Target, the PilT protein domain protein from Sphingobacteriaceae: MDSKVFLDANFLLDFLLKRKGYDIAFQLLSLAQKRKIKAFTNPSIIQTISFYLQKNFDPTISKVLLLELLKILTIVETDQETILNALNSPIKDIEDAIHYYTVLKHQLDYLITNDIDFLKLDSSLISIKTPTDFLKLFQD
Starting binder, a nanobody: QVQLQESGGGLVQAGGSLRLSCAVSGIDFSESRLYWYRQAPGKQRELVAIIKTSGETKYADSAKGRFTISRDNTKNTVYLQMDNLKPEDTAVYYCNALYDDVSYWGQGTQVTVSS

Folding the sequences together gives this model.
């Protein structure tokens, strides 16, 4: 069964910019490429990673990298109802709340992050895990 | 023509039990994830329980220990057993099926828990 996994900006930048977390990010994205999981992100994360890509590459290369990434990832939208639910929630970090409620709205299973505060929002409905801890669930 | 039809709602006294059913047609039920949501008056719709195609279940904190989601793939039906009901469980309960990345909704069934 395909796990539905939401990927944050820092995870994707680790892969795209070959940062410290590159090897783990590559392994997780390989699962998505092989269709063992379904990987998702949203437009605001694309905008964020585009900003950092253009610090390292010209726009032509940045566009190619994003187009290749989107062959693996599916975009989910965040509507006004989702943002209102996030703002009315007890989650104090607004960005984390919006991502959490986007994952709920789109019925995704996992949110992948290395953010210690976001990891504390792990719940019975949504599993929030580091990339390393998520990969431990997929043993071949 | 995907159809989800909830049934089993009604009026029950606090501490009582109800079993909701949702019959699903028009999609491959065995390949669908099934969800129960609820919406109380003046509140946002909230997720109550999930059952995956594998049979794995997940519950909102408000439902844990009192509600049980189950599925019968031979009848294309998902159930929500609700025990030890409380007045705050009063809501319209909605069945939802996720199939091939498309989410389908039922019309809802009213559950009213009197004190």
């Amino acid at each position: 069964m395909d796990s539905k996994v939401f990927l944050d900006a820092n995870f994707l930048l680790d892969f795209l910019l070959k940062r410290k977390g590159y090897d783990i990010a590559f392994q997780l994205l390989s699962l998505a490429q092989k269709r063992k999981i379904k990987a998702f992100t949203n437009p605001s994360i694309i905008q964020t990673i585009s900003f950092y890509l253009q610090k390292n590459f010209d726009p032509t290369i940045s566009k190619v990298l994003l187009l290749e990434l989107l062959k693996i990832l599916t975009i989910v939208e965040t509507d006004q109802e989702t943002i209102l639910n996030a703002l009315n929630s007890p989650i104090k970090d607004i960005e984390d709340a919006i991502h959490y409620y986007t994952v709920l709205k789109h019925q995704l299973d996992y949110l992948i992050t290395n953010d210690i505060d976001f990891l504390k929002l792990d719940s019975s409905l949504i599993s929030i895990k580091t990339p390393t801890d998520f990969l431990k669930l997929f043993q071949d | 023509q995907v159809q989800l039809q909830e049934s089993g709602g009604g009026l029950v006294q606090a501490g009582g039990s109800l079993r909701l059913s949702c019959a699903v047609s028009g999609i491959d039920f065995s390949e669908s994830r099934l969800y129960w949501y609820r919406q109380a008056p003046g509140k946002q719709r909230e997720l109550v329980a999930i059952i995956k195609t594998s049979g794995e279940t997940k519950y909102a904190d408000s439902a844990k220990g009192r509600f049980t989601i189950s599925r019968d793939n031979t009848k294309n039906t998902v159930y929500l057993q609700m025990d030890n009901l409380k007045p705050e469980d009063t809501a319209v309960y909605y069945c939802n099926a996720l199939y091939d990345d498309v989410s389908y909704w039922g019309q809802g069934t009213q559950v009213t828990v009197s004190s």

Every structure and every verdict on binding below was computed; these are predictions about the interface, and no experiment stands behind them.

## Leu98→Lys

The first candidate changed one residue in the nanobody's CDR3 (residues are numbered sequentially along each chain). Leu98 rested against the target's Lys4 and Gln107. The mutation exchanged its greasy side chain for a long, positively charged one.

When introduced into this binder, Leu98→Lys was predicted to have essentially no effect on binding to the target, so the starting design remained the incumbent. Lys98 still lay against Gln107 and gained hydrogen bonds to it and to the backbone of the target's His106. It also brought a positive charge close to Lys4, as Arg33 of the binder now did too. The new hydrogen bonds may have roughly paid for that repulsion.

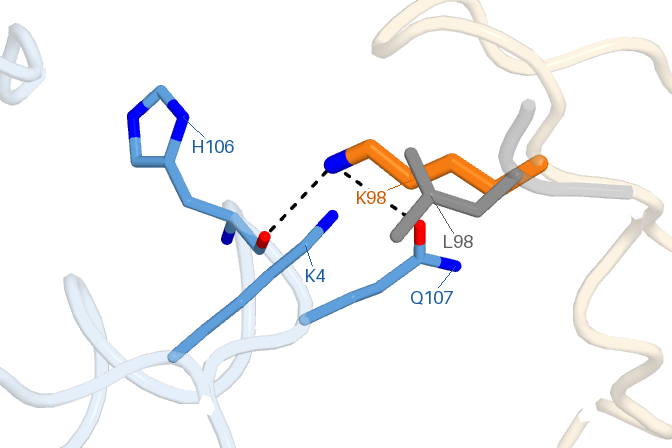
Leu98→Lys in close-up, with the old side chain in gray, the new one in orange, and the target's Lys4, His106 and Gln107 in blue. Each close-up shows one of several predicted models, with close polar atoms joined by dashes; the text counts only contacts that most of the models share.

## Lys58→Arg with Asn96→Tyr

This candidate carried two mutations. Lys58, in CDR2, lay along the target's Ser124 and Leu125, and became arginine. Asn96, in CDR3, held a hydrogen bond to the target's Gln107, and became tyrosine.

The double variant's affinity probably sank well below the incumbent's, by the model's estimate, and the starting design was kept. The modelled complex was too uncertain to say what either new side chain touched. Tyrosine is much bulkier than asparagine, so crowding near Gln107 is one possible cause, but the pair alone could not show which mutation did the harm.

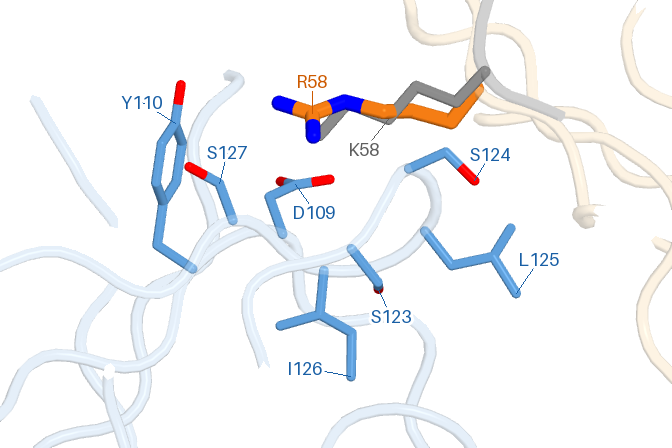
The Lys58→Arg mutation from this pair, shown with target residues Asp109, Tyr110, Ser123, Ser124, Leu125, Ile126 and Ser127.

## Lys58→Arg

Here the CDR2 mutation was tried by itself on the starting design. Lys58 lay against Ser124 and Leu125 of the target without a hydrogen bond to either, and Asn96 kept its place.

The Lys58→Arg form of the binder was predicted to grip the target more tightly, and it became the new incumbent. Arg58 still lay against Leu125, and its side chain added hydrogen bonds to Ser127 and to the backbone of Asp109 and Leu125. Arginine's broader, more polar head group probably let it serve several partners at once. The result also shifted suspicion for the previous candidate onto Tyr96, or onto the combination.

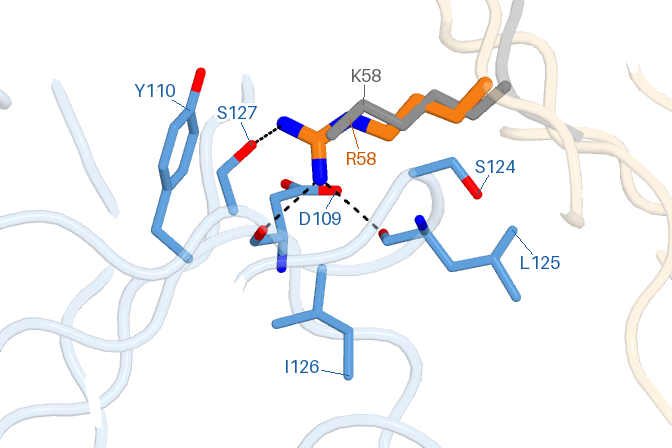
Lys58→Arg on its own, beside the target's Asp109, Tyr110, Ser124, Leu125, Ile126 and Ser127.

## Asp101→Arg

Asp101 sits in CDR3, where its negative charge formed salt bridges with two target lysines, Lys4 and Lys38. The mutation reversed that charge.

If Asp101→Arg were made, binding of this binder to the target would probably be badly compromised, according to the prediction. The incumbent, with Arg58, stood. Both salt bridges vanished, and Arg101 made only glancing contact with the target's Thr74. Elsewhere, Arg58 lost its packing against Leu125. The likely reason is simple electrostatics: a positive side chain is repelled by the two lysines that had attracted the aspartate.

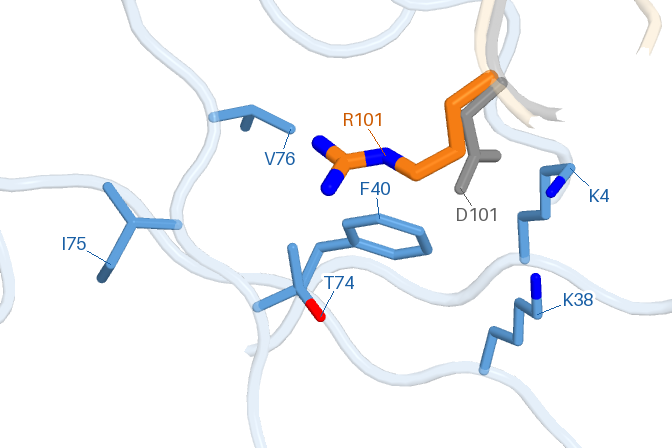
Asp101→Arg, with target residues Lys4, Lys38, Phe40, Thr74, Ile75 and Val76.

## Tyr59→Leu with Ser103→Asn

Two mutations arrived together. Tyr59, in CDR2, met the target through its own backbone, which hydrogen-bonded to Ser124; it became leucine. Ser103, in CDR3, only grazed Gln107 of the target in the incumbent, and it became asparagine.

The Tyr59→Leu, Ser103→Asn variant behaved as an improved binder in the predictions, and both mutations were carried forward. Leu59 kept the backbone hydrogen bond to Ser124, while Asn103 now hydrogen-bonded to Gln107. The binder's Asp61 also gained a backbone hydrogen bond to Ser124. Asparagine's longer polar side chain may have helped it reach Gln107, but the two mutations were never separated, so neither can claim the gain.

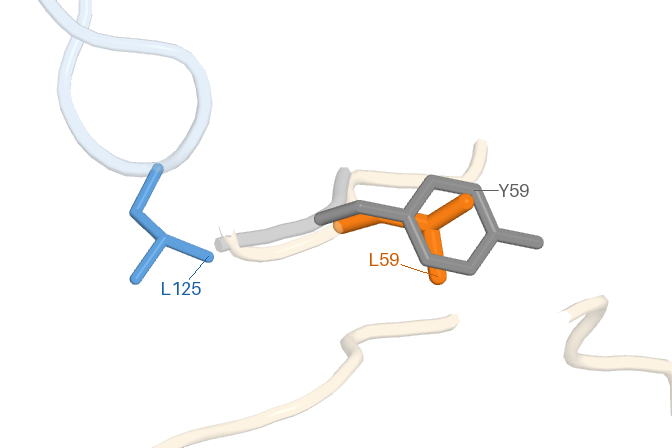
The Tyr59→Leu mutation from this pair, shown with Leu125 of the target.

## Tyr35→Thr with Asn96→Lys

Both mutations fell on residues that met the target's Gln107. Tyr35, in CDR1, laid its ring against it and became threonine. Asn96, in CDR3, hydrogen-bonded to it and became lysine.

Relative to the incumbent, this pair was predicted to make the interaction with the target much weaker, so neither mutation was kept. The model did not settle on a dependable arrangement, leaving the new contacts unknown. Threonine has no aromatic ring to cover Gln107, which may have contributed, though the share owed to each mutation could not be told apart.

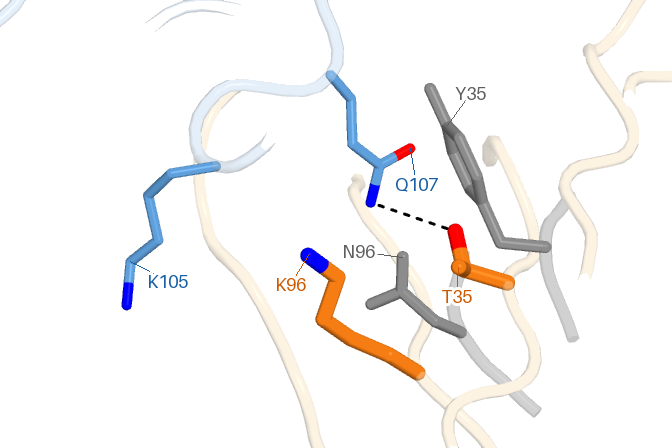
Tyr35→Thr and Asn96→Lys, drawn with the target's Lys105 and Gln107.

## Asn96→Ile

This candidate tested position 96 alone. In the incumbent, Asn96 of CDR3 hydrogen-bonded to the target's Gln107. Isoleucine is branched and wholly hydrophobic.

When introduced into this binder, Asn96→Ile was predicted to impair binding to the target severely, and the incumbent was unchanged. Once more the modelled complex was too unsure for any new contact to be read from it. What can be said is that isoleucine's side chain cannot hydrogen-bond, so the link to Gln107 could not have survived in its old form. That loss is the probable reason.

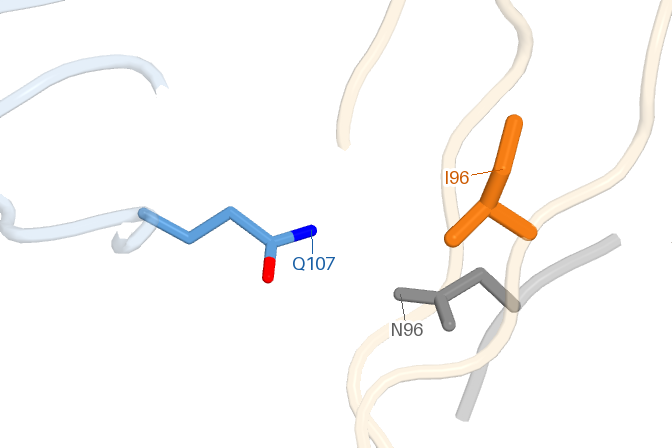
Asn96→Ile, with Gln107 of the target.

## Arg58→Pro with Leu98→Asp

The first mutation replaced Arg58 in CDR2, which hydrogen-bonded to Ser127 and to the backbone of Asp109 and Leu125, and lay against the latter two. The second replaced Leu98 in CDR3, whose contact with Lys4 and Gln107 was slight in the incumbent.

The affinity of the Arg58→Pro, Leu98→Asp variant probably sank far below the incumbent's, as modelled, and both changes were dropped. Asp98 did form a salt bridge with Lys4, and the binder's Lys64 picked up a hydrogen bond to Ser124. But Pro58 kept only its packing on Leu125, and Asp61 lost its backbone bond to Ser124. Proline's short, nonpolar side chain cannot replace arginine's hydrogen bonds, which probably outweighed the new salt bridge.

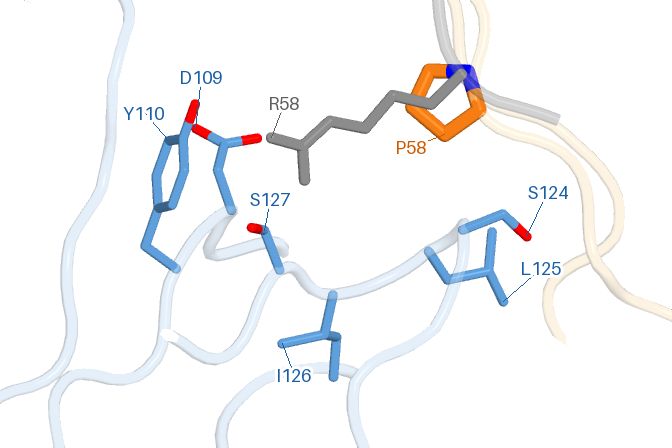
The Arg58→Pro mutation from this pair, near target residues Asp109, Tyr110, Ser124, Leu125, Ile126 and Ser127.

## Asn96→Tyr with Asp101→Gln

Both mutations lay in CDR3. Asn96, hydrogen-bonded to the target's Gln107, became tyrosine. Asp101, in a salt bridge with the target's Lys38, became glutamine, which is polar but uncharged.

The Asn96→Tyr, Asp101→Gln form of the binder was predicted to grip the target far less tightly, and the incumbent held. No reliable placement emerged for either new side chain. Glutamine cannot form a salt bridge with a lysine, so that attraction was probably lost, but with two mutations present the damage could not be divided between them.

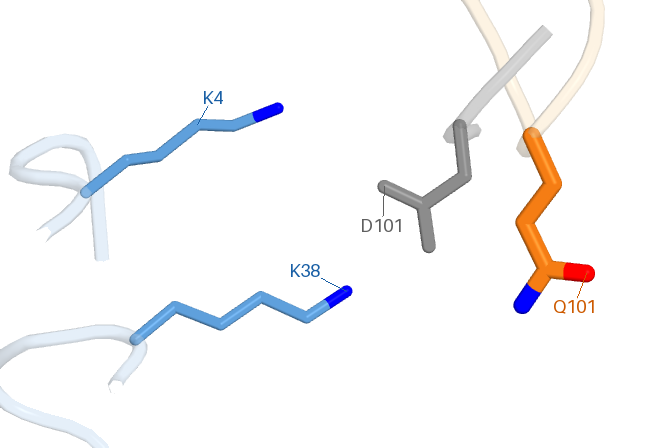
The Asp101→Gln mutation from this pair, laid onto the earlier design's pose, with the target's Lys4 and Lys38.

## Tyr35→Gln

Tyr35 of CDR1 was next changed alone. Its aromatic ring lay against Gln107 of the target, and glutamine offered a flexible polar chain instead.

If Tyr35→Gln were made, binding of this binder to the target would probably be severely compromised, on the model's reckoning. The incumbent stayed in place. The prediction gave no trustworthy view of how Gln35 sat, so the contacts do not explain the drop directly. The plainest inference is that this spot needs the broad, flat surface of an aromatic ring, which glutamine lacks.

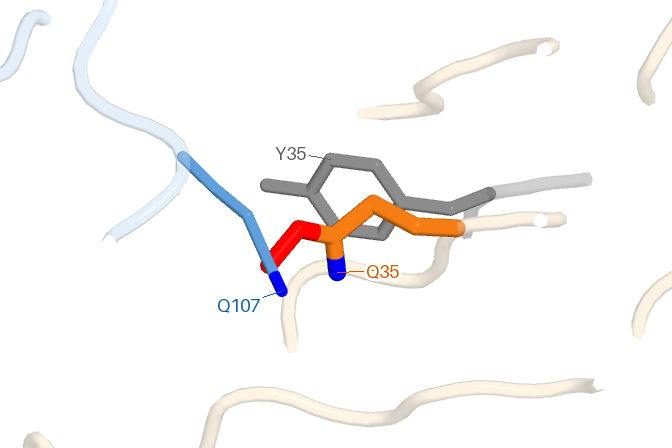
Tyr35→Gln, with Gln107 of the target.

## Lys52→Gly

Lys52, in CDR2, formed a salt bridge with the target's Asp109 and also lay against Asp2. Glycine removed the side chain altogether.

The Lys52→Gly variant behaved as a badly compromised binder in the predictions, and lysine was retained. Gly52 had no lasting contact with the target. The disturbance spread: Arg33 of the binder lost its hydrogen bond to the backbone of Asp2 and its packing on Lys4, and Arg58 no longer lay against Asp109. Losing a positive charge that faced acidic target residues is the likely root of the trouble.

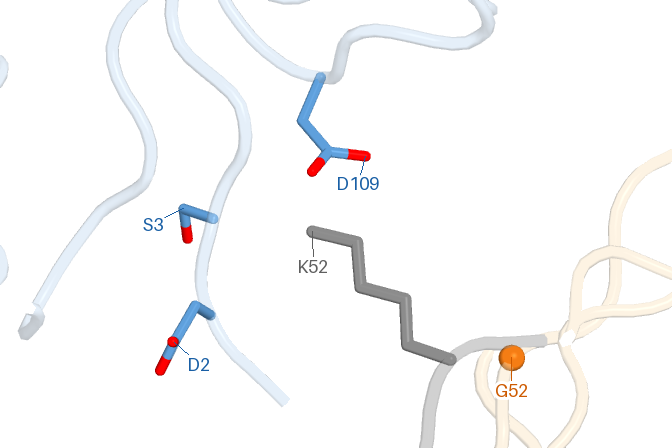
Lys52→Gly, with the target's Asp2, Ser3 and Asp109.

## Leu98→Lys, on the newer incumbent

The very first mutation was now repeated in a binder that already carried Arg58, Leu59 and Asn103. Here Leu98 of CDR3 only brushed the target's Lys4 and Gln107.

Relative to the incumbent, Leu98→Lys was predicted to make the interaction with the target neither appreciably stronger nor weaker, and leucine stayed. As before, Lys98 hydrogen-bonded to Gln107 and to the backbone of His106, and again its charge sat close to that of Lys4. Gain and cost probably came close to cancelling, just as they seemed to in the starting design.

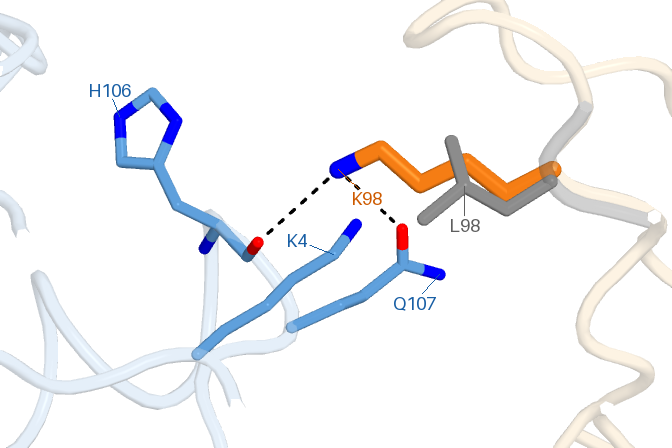
Leu98→Lys in the later design, with the target's Lys4, His106 and Gln107.

## Ile50→Asp

Ile50, in CDR2, lay against Leu125 of the target, one hydrophobic side chain against another. The mutation put a negatively charged aspartate there.

When introduced into this binder, Ile50→Asp was predicted to impair binding to the target greatly, and the incumbent was left as it was. The model could not place the altered binder with any assurance, so Asp50's surroundings remain unknown. The probable reason is a mismatch of polarity: a charged group gains little from a leucine and pays a price for giving up water.

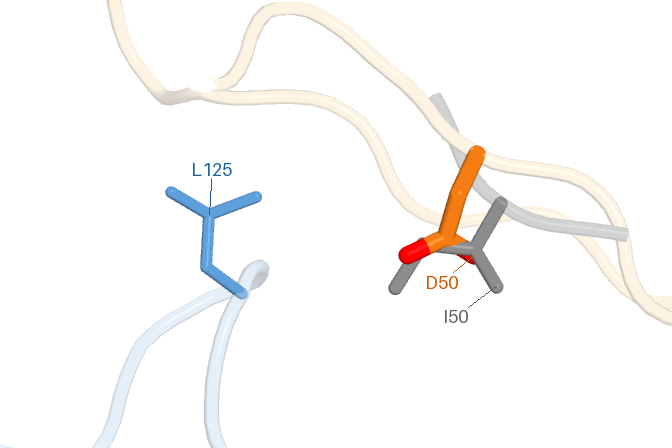
Ile50→Asp, with Leu125 of the target.

## Arg58→Asn

Attention returned to position 58 in CDR2, this time alone. Arg58 hydrogen-bonded to Ser127 and to the backbone of Asp109 and Leu125, and lay against the latter two. Asparagine is also polar, but shorter and uncharged.

The Arg58→Asn variant's affinity probably sank far below the incumbent's, as computed, and arginine was kept. Asn58 managed a hydrogen bond to the backbone of Ser124 but none of arginine's former contacts. Arg33 also lost its packing on Lys4, and Asp61 its backbone bond to Ser124. Asparagine was probably too short to span the same set of partners.

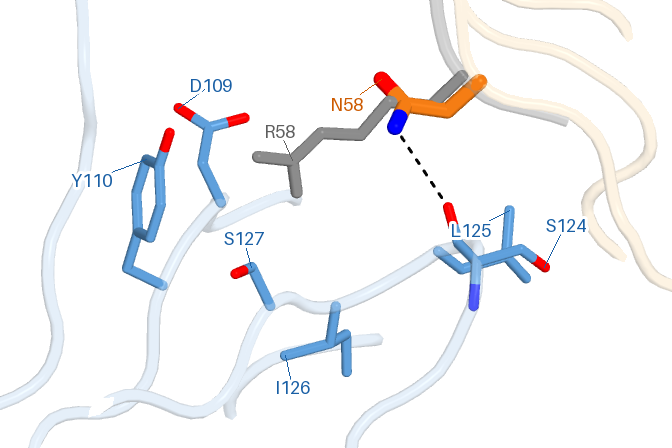
Arg58→Asn, with target residues Asp109, Tyr110, Ser124, Leu125, Ile126 and Ser127.

## Arg58→Leu

The same arginine, with the same contacts, was then changed to leucine, a hydrophobic residue that might be expected to suit the target's Leu125.

The Arg58→Leu form of the binder was predicted to grip the target much less tightly, and the incumbent survived. Leu58 did lie against Leu125, and Leu98 settled on Gln107. Yet all of Arg58's hydrogen bonds were gone, Arg33 and Lys52 each lost some packing, and the binder's Asp61 came close to the target's Asp122, which has the same charge. Hydrophobic contact was probably not enough without the polar bonds.

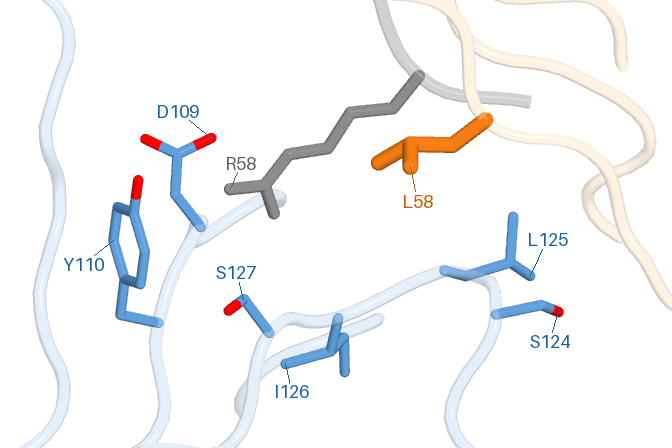
Arg58→Leu, with target residues Asp109, Tyr110, Ser124, Leu125, Ile126 and Ser127.

## Asp101→Gly

Asp101 of CDR3, in its salt bridge with the target's Lys38, was now replaced alone by glycine. This took the negative charge away without adding a positive one.

If Asp101→Gly were made, binding of this binder to the target would probably be compromised, by a clear margin in the prediction though not a drastic one. The aspartate was kept. Gly101 made no stable contact with the target, while Arg58 gained a hydrogen bond to Tyr110. Losing the attraction to lysine likely explains the drop, and the larger predicted loss with arginine fits the idea that repulsion is worse than absence.

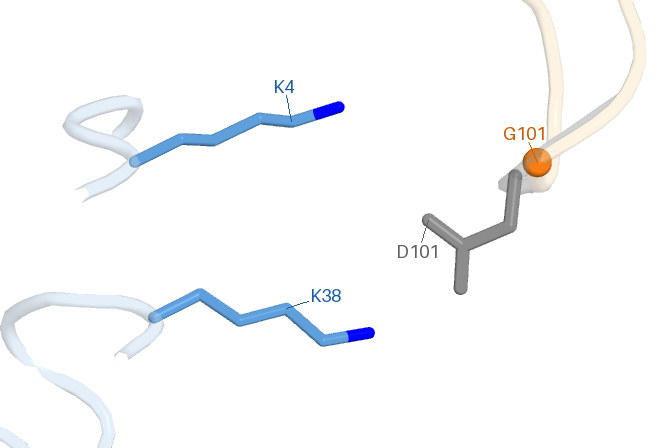
Asp101→Gly, with the target's Lys4 and Lys38.

## Ser54→Asp

Ser54, in CDR2, barely reached the target's Asp2. The mutation gave this position a longer, negatively charged side chain.

The Ser54→Asp variant behaved as an improved binder in the predictions, and it replaced the incumbent. Asp54 hydrogen-bonded to the backbone of Asp2. Around it, Lys52 also bonded to the backbone of Asp2, Thr53 lay against that residue, and Arg33 gained a bond to the backbone of Gln107. The longer acidic side chain probably reached a backbone partner that serine had missed, despite the negative charge on Asp2 itself.

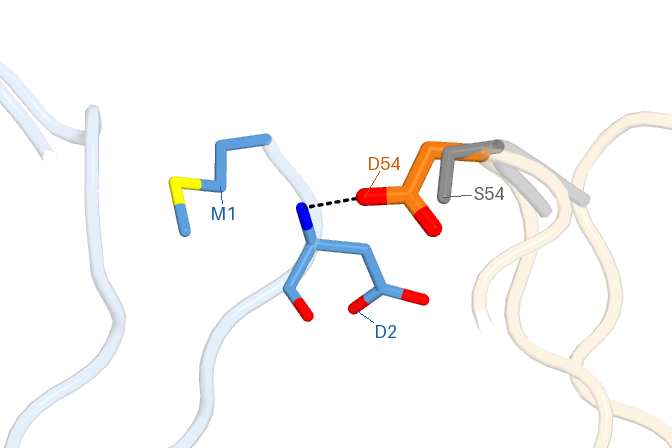
Ser54→Asp, with the target's Met1 and Asp2.

## The best design, and what this target wants

The last incumbent was the best overall. It combined Lys58→Arg, Tyr59→Leu, Ser103→Asn and Ser54→Asp, and was predicted to bind far better than the starting nanobody.

Final binder: QVQLQESGGGLVQAGGSLRLSCAVSGIDFSESRLYWYRQAPGKQRELVAIIKTDGETRLADSAKGRFTISRDNTKNTVYLQMDNLKPEDTAVYYCNALYDDVNYWGQGTQVTVSS

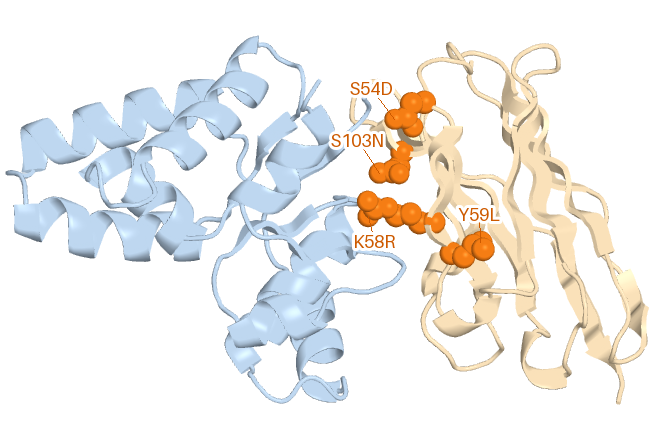
The whole final complex, with the target in pale blue, the binder in pale orange, and the side chains that differ from the start as orange spheres.

The predictions favor matching charge at two places. Near the target's Asp2 and Asp109, position 52 should keep its lysine, and Arg33, though never varied, makes similar contacts. Near Lys4 and Lys38, position 101 should stay acidic: glycine was predicted to cost binding, arginine to cost more, and glutamine failed only alongside another mutation.

Position 58 favors arginine, which combines packing with several hydrogen bonds. Lysine looked weaker, and asparagine and leucine far weaker. Proline also fared badly, but only in a pair. Position 50 should remain hydrophobic against Leu125; aspartate there is best avoided.

Around Gln107, the predictions favor an aromatic ring at position 35 and asparagine at position 96. Glutamine at 35 and isoleucine at 96 each failed alone, while threonine at 35, and tyrosine and lysine at 96, were seen only in failed pairs. Position 98 seems more forgiving, accepting leucine or lysine about equally; aspartate there was never tested alone.

Aspartate at 54 looks useful for reaching the backbone of Asp2. Leucine at 59 and asparagine at 103 are worth keeping together, since their separate contributions remain unknown.